Target, the Litoribrevibacter chemotaxis protein CheW: MAENNSDGQWLSFIIADECYVHDVTYIKSIVLYDVPQEVPGAIDGMEGILNVRGEAISIFSGRRVLGIPAGEPNDQWRIILFDYPGGSFGIIVDAVDSLVNFSERDIDRNSQQSESELIQGTIHFDQRLMIVLDCGKACVRWLNE

Starting 80-residue minibinder: LPSDENRKITVLAKKDGVEAPARVEVFVKGGFLHIAGRNIESGDLQIARIDSDRLPASLEELKRTMAEEGYTVLEVLAVQ

Here is the predicted structure of the unmutated complex.
Amino acid sequence: MAENNSDGQWLSFIIADECYVHDVTYIKSIVLYDVPQEVPGAIDGMEGILNVRGEAISIFSGRRVLGIPAGEPNDQWRIILFDYPGGSFGIIVDAVDSLVNFSERDIDRNSQQSESELIQGTIHFDQRLMIVLDCGKACVRWLNE
Amino acid sequence: LPSDENRKITVLAKKDGVEAPARVEVFVKGGFLHIAGRNIESGDLQIARIDSDRLPASLEELKRTMAEEGYTVLEVLAVQ
């Protein structure tokens, strides 16, 4: 894609009282939390599989992939469904928040808050610190390994 | 000049299986058409994505396109 302005839409969501944000490009939908069917020998972070419109989708815990202790499901939990060229998967989050607009140029990538491909940086938006995630870089690799 | 990625259509629409309608924006990003907004009753965020790289050019096309994700357009609120 030619450089589209980076003021595209981003989805903000909550995991363990921290606010995260993800580019919407490869987000397929948001569904209510449901207990994934456990799969023996699942890789770390994978909760199991859900059948969505006849397709088995691997579901990962946002808490587990970020190294955060497990929480108790409640009526705010959601699954963000991603559909990348390399594969489809879902991420369990504690809550979804809103759609926000900001420029990728406003992302502070110098913080080096993580050595993983998942965390891309931080941004201050609407008086909140948000952690920028790229689930495609991390979770698509997990699906293929 | 503005591209389709700077344009949006705001609609009131009802998703199949969801009792109250949502106020959603329809826009192009990254070669996909997105539907995103909130249910007017519950406040829940609703998002869908369609394999289309352009905004619908007519009301008829908009209705057809949104129906792919189970949305029935009730009212067009804005075209920007």

The site spanned target Q9–L11, D23–I30 and V96–L99, plus R78 and D83. Binder F27, L45 and I47 covered its hydrophobic residues, while binder K29, D44 and R49 formed salt bridges with target D23, R78 and D83, respectively. All structures and binding effects here were computed, not measured in a laboratory. Mutations always refer to the binder.

## Trial 1: G30N

G30N made predicted affinity fall sharply. The new loop asparagine hydrogen-bonded to target T25, which glycine had only grazed, but binder F27 lost its packing on target V24. That loss may have outweighed the bond.

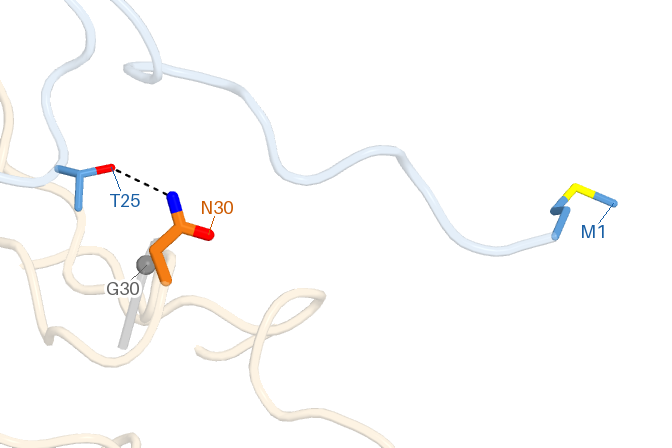
G30N with target M1 and T25 (old side chain gray, new orange, target blue). These views use one predicted model apiece and draw its polar contacts as dashes; a bond that most other predictions lack is treated as absent in the text.

## Trial 2: V11A+L77E

With V11A+L77E the modelled interface improved, and this became the baseline. Neither strand position touched the target steadily before or after, so the contacts do not explain the gain.

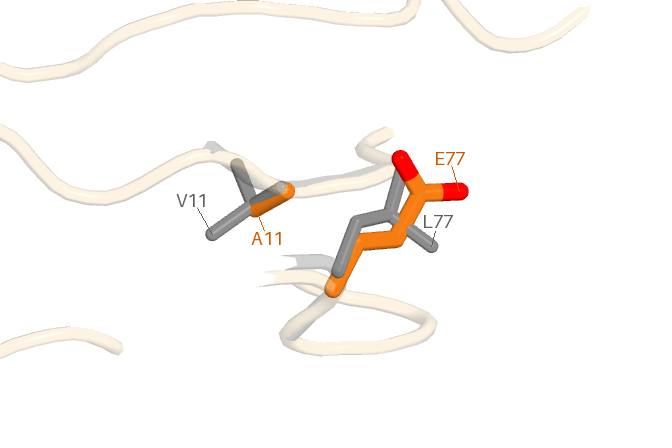
V11A+L77E, with no target residue near enough to draw.

## Trial 3: A36R+I47Y+E69R

A36R+I47Y+E69R was predicted to be very harmful, leaving no reliable binding pose. A36 had packed on target L99, I47 on target L11 and I30, and E69 had paired with target R53. Crowding or charge repulsion could be responsible.

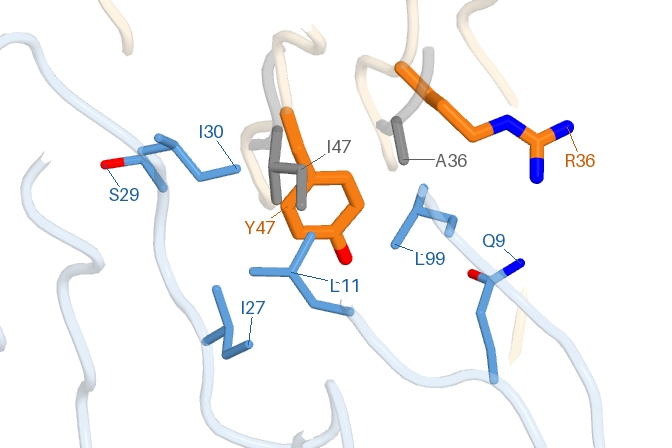
I47Y and A36R with target Q9, L11, I27, S29, I30 and L99.

## Trial 4: S42T

S42T was predicted to be harmless but no help, and was dropped. Neither side chain at this loop position made lasting target contact.

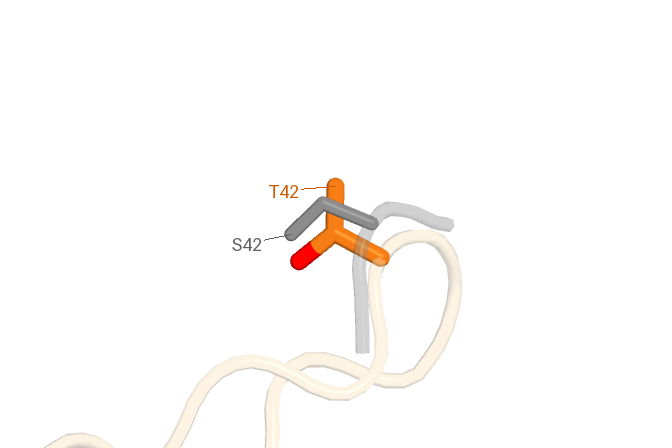
S42T, with no target residue within drawing range.

## Trial 5: H34F

Predicted affinity rose with H34F, which joined the baseline. Histidine on strand 3 had packed only on target T25; phenylalanine also reached V24, probably because a nonpolar ring suits that valine. Binder I47 traded target L11 for V24 and S29, and binder D51 gained a salt bridge with target K28.

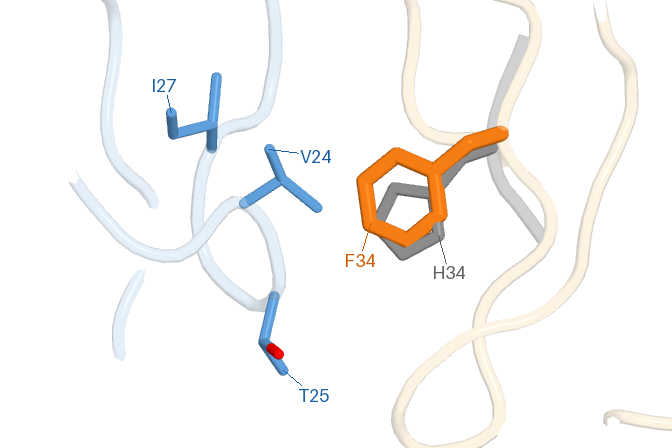
H34F with target V24, T25 and I27.

## Trial 6: E25T+R38K

E25T+R38K left predicted affinity about level and was not kept. Position 25 gave up only a glancing contact with target Q9, and lysine preserved arginine's hydrogen bond to the target D97 backbone.

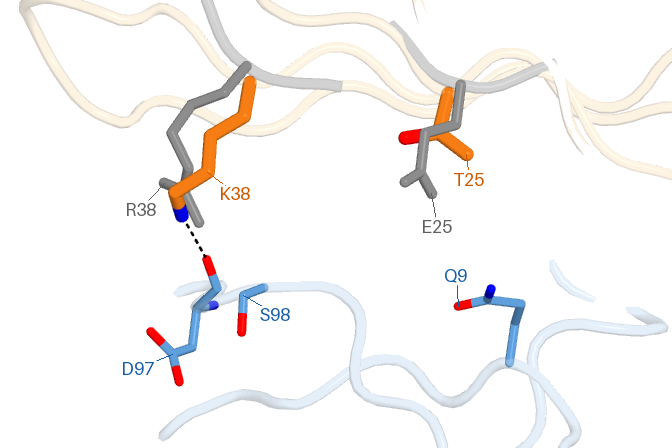
R38K and E25T with target Q9, D97 and S98.

## Trial 7: A36N+D44Y+Q80A

The modelled interface deteriorated badly with A36N+D44Y+Q80A. Position 36 swapped packing on target L99 for a hydrogen bond to Q9, and tyrosine could not replace the salt bridge from D44 to target R78. Either could explain the loss; position 80 stayed off the interface.

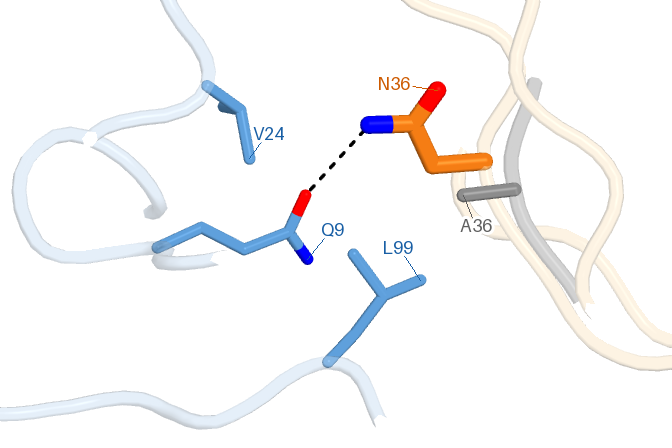
A36N with target Q9, V24 and L99.

## Trial 8: G30N+R38K+D51E

G30N+R38K+D51E was predicted to be helpful and became the baseline. N30 again hydrogen-bonded to target T25, but now also packed on N4 and N5 and bonded to the N5 backbone. Binder F27 kept target V24 and added L99. K38 retained the bond to target D97, while E51 lost both the salt bridge to target K28 and an unfavorable closeness to D83.

Since G30N alone had fared badly, its effect seemingly depended on its companions or on the mutations kept since then.

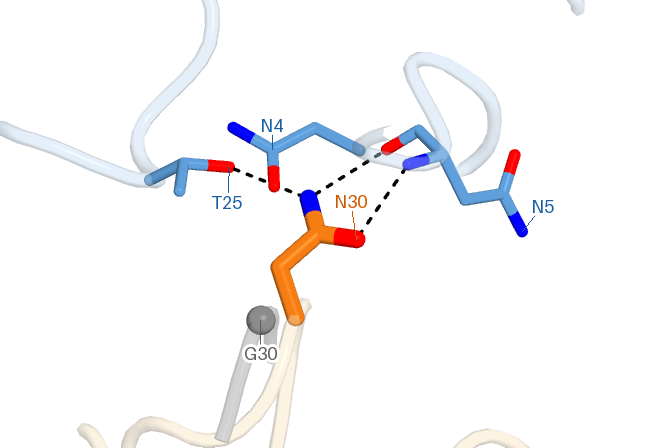
G30N with target N4, N5 and T25.

## Trial 9: A48D

A48D made little difference to predicted affinity and was set aside. Alanine had brushed target K28, whereas aspartate hydrogen-bonded to S29. Lost packing by binder F27 and I47 perhaps cancelled the polar gain.

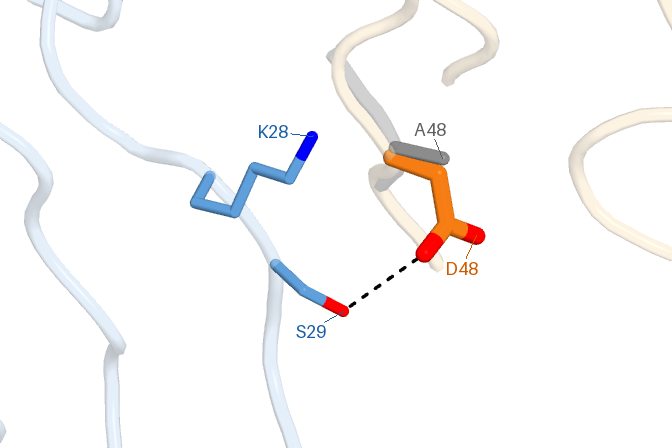
A48D with target K28 and S29.

## Trial 10: R49H

R49H sent predicted affinity steeply down, and no trustworthy pose emerged. From strand 4, arginine had paired backbones with target K28, lain against it, and reached D83 with a salt bridge and a backbone hydrogen bond. Shorter, mostly neutral histidine presumably could not do the same.

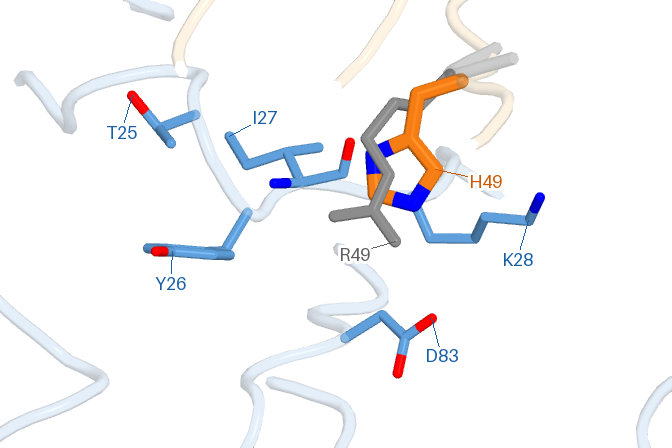
R49H with target T25–K28 and D83.

## Trial 11: E25L+K29H+K38F

With E25L+K29H+K38F the modelled interface deteriorated greatly. H29 packed widely and hydrogen-bonded to target D23 and T25, but lacked lysine's salt bridge and its bonds to the target D7 and Q9 backbones. F38 exchanged the bond to target D97 for packing on L99, and position 25 remained marginal. Added packing apparently could not replace the lysines' polar contacts.

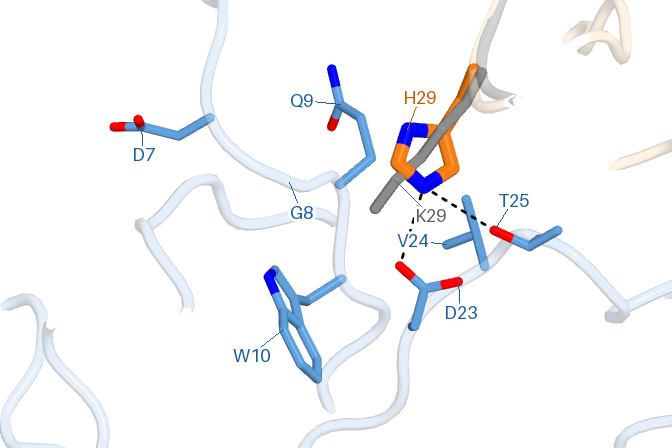
K29H with target D7–W10 and D23–T25.

## Trial 12: F27Y

F27Y was predicted to be strongly harmful. Tyrosine on strand 2 hydrogen-bonded to target Q9 but no longer packed on V24 or L99, and nearby binder K29 lost its salt bridge. A hydroxyl seems poorly suited to this largely nonpolar spot.

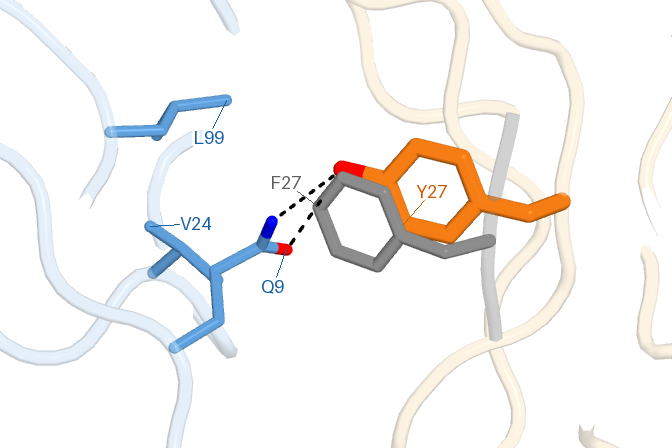
F27Y with target Q9, V24 and L99.

## Trial 13: R49N

Predicted affinity fell a long way with R49N. Asparagine hydrogen-bonded to target K28 and the I27 backbone but lost D83 entirely. Together with R49H, this suggests that arginine's reach and charge mattered.

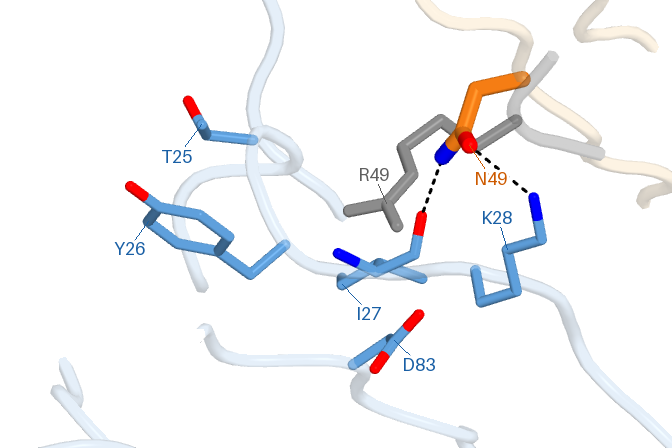
R49N with target T25–K28 and D83.

## Trial 14: N30Y+K38R

N30Y+K38R made the modelled interface deteriorate markedly. Tyrosine bonded to the target Q9 backbone instead of N5 and T25, and binder F27 came off target V24 and L99. R38 kept the bond to target D97, so the bulky tyrosine is the likelier cause.

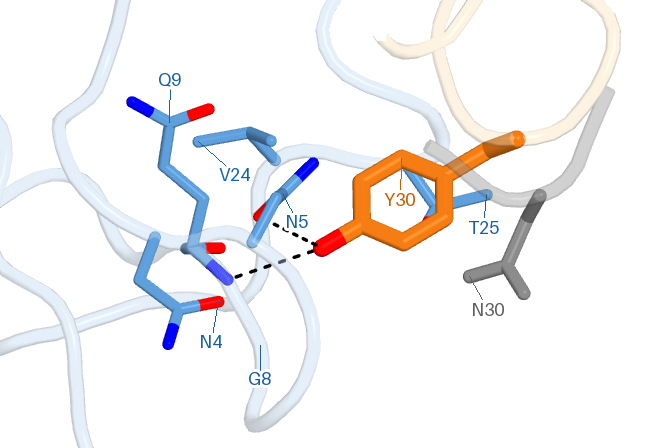
N30Y with target N4, N5, G8, Q9, V24 and T25.

## Trial 15: F27W+K29N

F27W+K29N was predicted to do substantial harm. Tryptophan kept target Q9 and L99 but missed V24. N29 bonded only to target T25, giving up the D23 salt bridge, and binder N30 lost target N4 and N5. The two mutations' effects cannot be separated.

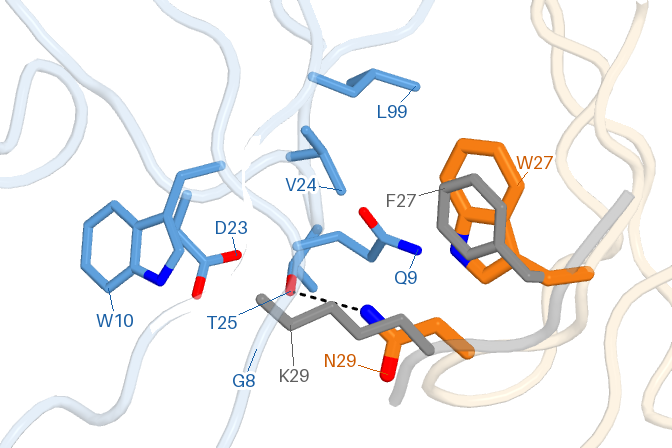
K29N and F27W with target G8–W10, D23–T25 and L99.

## Trial 16: N30T+I47H

For N30T+I47H, predicted affinity fell drastically, with no dependable pose. Threonine may have been too short for N30's hydrogen bonds, or histidine too polar to replace I47 against target V24, S29 and I30.

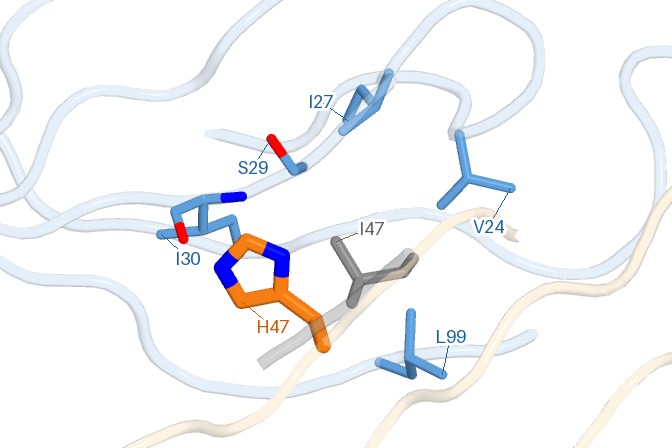
I47H laid onto the earlier design's pose, with target V24, I27, S29, I30 and L99.

## Trial 17: N30G+E77L

N30G+E77L, which restored two starting residues, was predicted to be harmful. Glycine lost target N4 and N5 and barely reached T25. That suggests N30 was useful here, although position 77, still without steady contact, may have contributed.

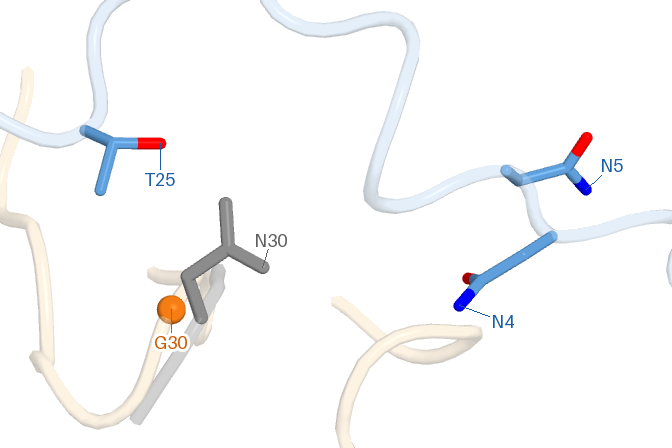
N30G with target N4, N5 and T25.

## Trial 18: N30G+F34H+I47F

The modelled interface deteriorated severely with N30G+F34H+I47F. Position 30 again lost its hydrogen bonds, H34 lost target V24, and F47 packed on target I27 in place of S29. Binder R49 also lost its backbone pairing with target K28, perhaps because the larger ring displaced their shared strand.

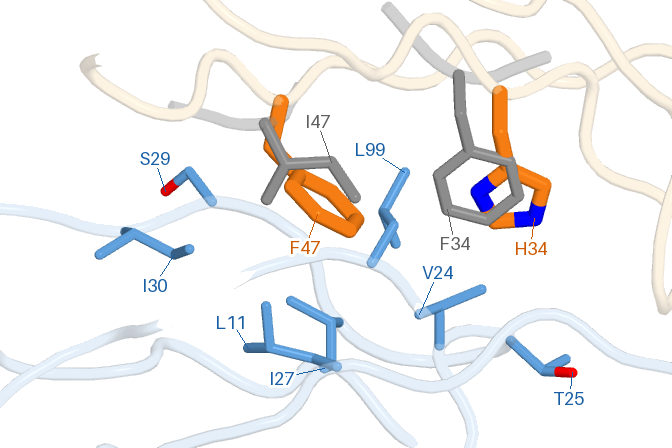
I47F and F34H with target L11, V24, T25, I27, S29, I30 and L99.

## What this target wants

The best design came from trial 8. It carried V11A+G30N+H34F+R38K+D51E+L77E and had a confidently modelled interface, with predicted affinity far above the start.

Final sequence: LPSDENRKITALAKKDGVEAPARVEVFVKNGFLFIAGKNIESGDLQIARIESDRLPASLEELKRTMAEEGYTVLEVEAVQ

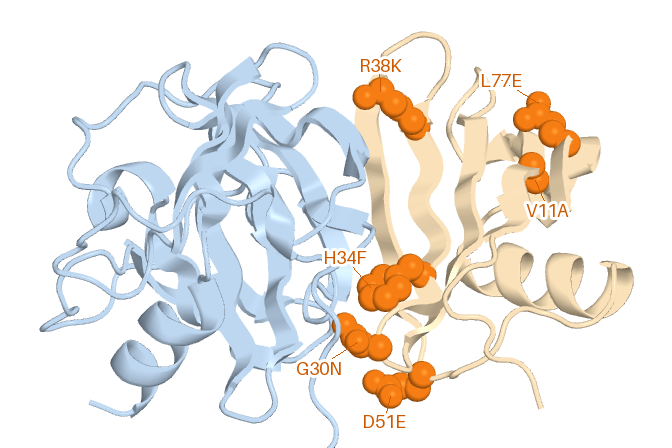
The final complex, target pale blue and binder pale orange, with side chains changed from the start as orange spheres.

The predictions favor a nonpolar center: binder F27 and F34 against target V24, I47 against V24 and I30, and small A36 against L99. Binder F32 on target Y26 and L45 on V96 extended that surface, though neither was varied.

Around it they favor long, positive side chains, with binder R49 reaching target D83, K29 reaching D23, and lysine or arginine at 38 bonding to the D97 backbone. Binder D44 complemented target R78, and N30 suited target N5 and T25 only in the later background. Apart from F27, F34 and R49, support for these choices came largely from combined mutations.

The predictions argue against shortening binder R49 or K29, putting larger or more polar residues at 27, 36 or 47, and gaining a hydrogen bond at the expense of hydrophobic packing or a salt bridge.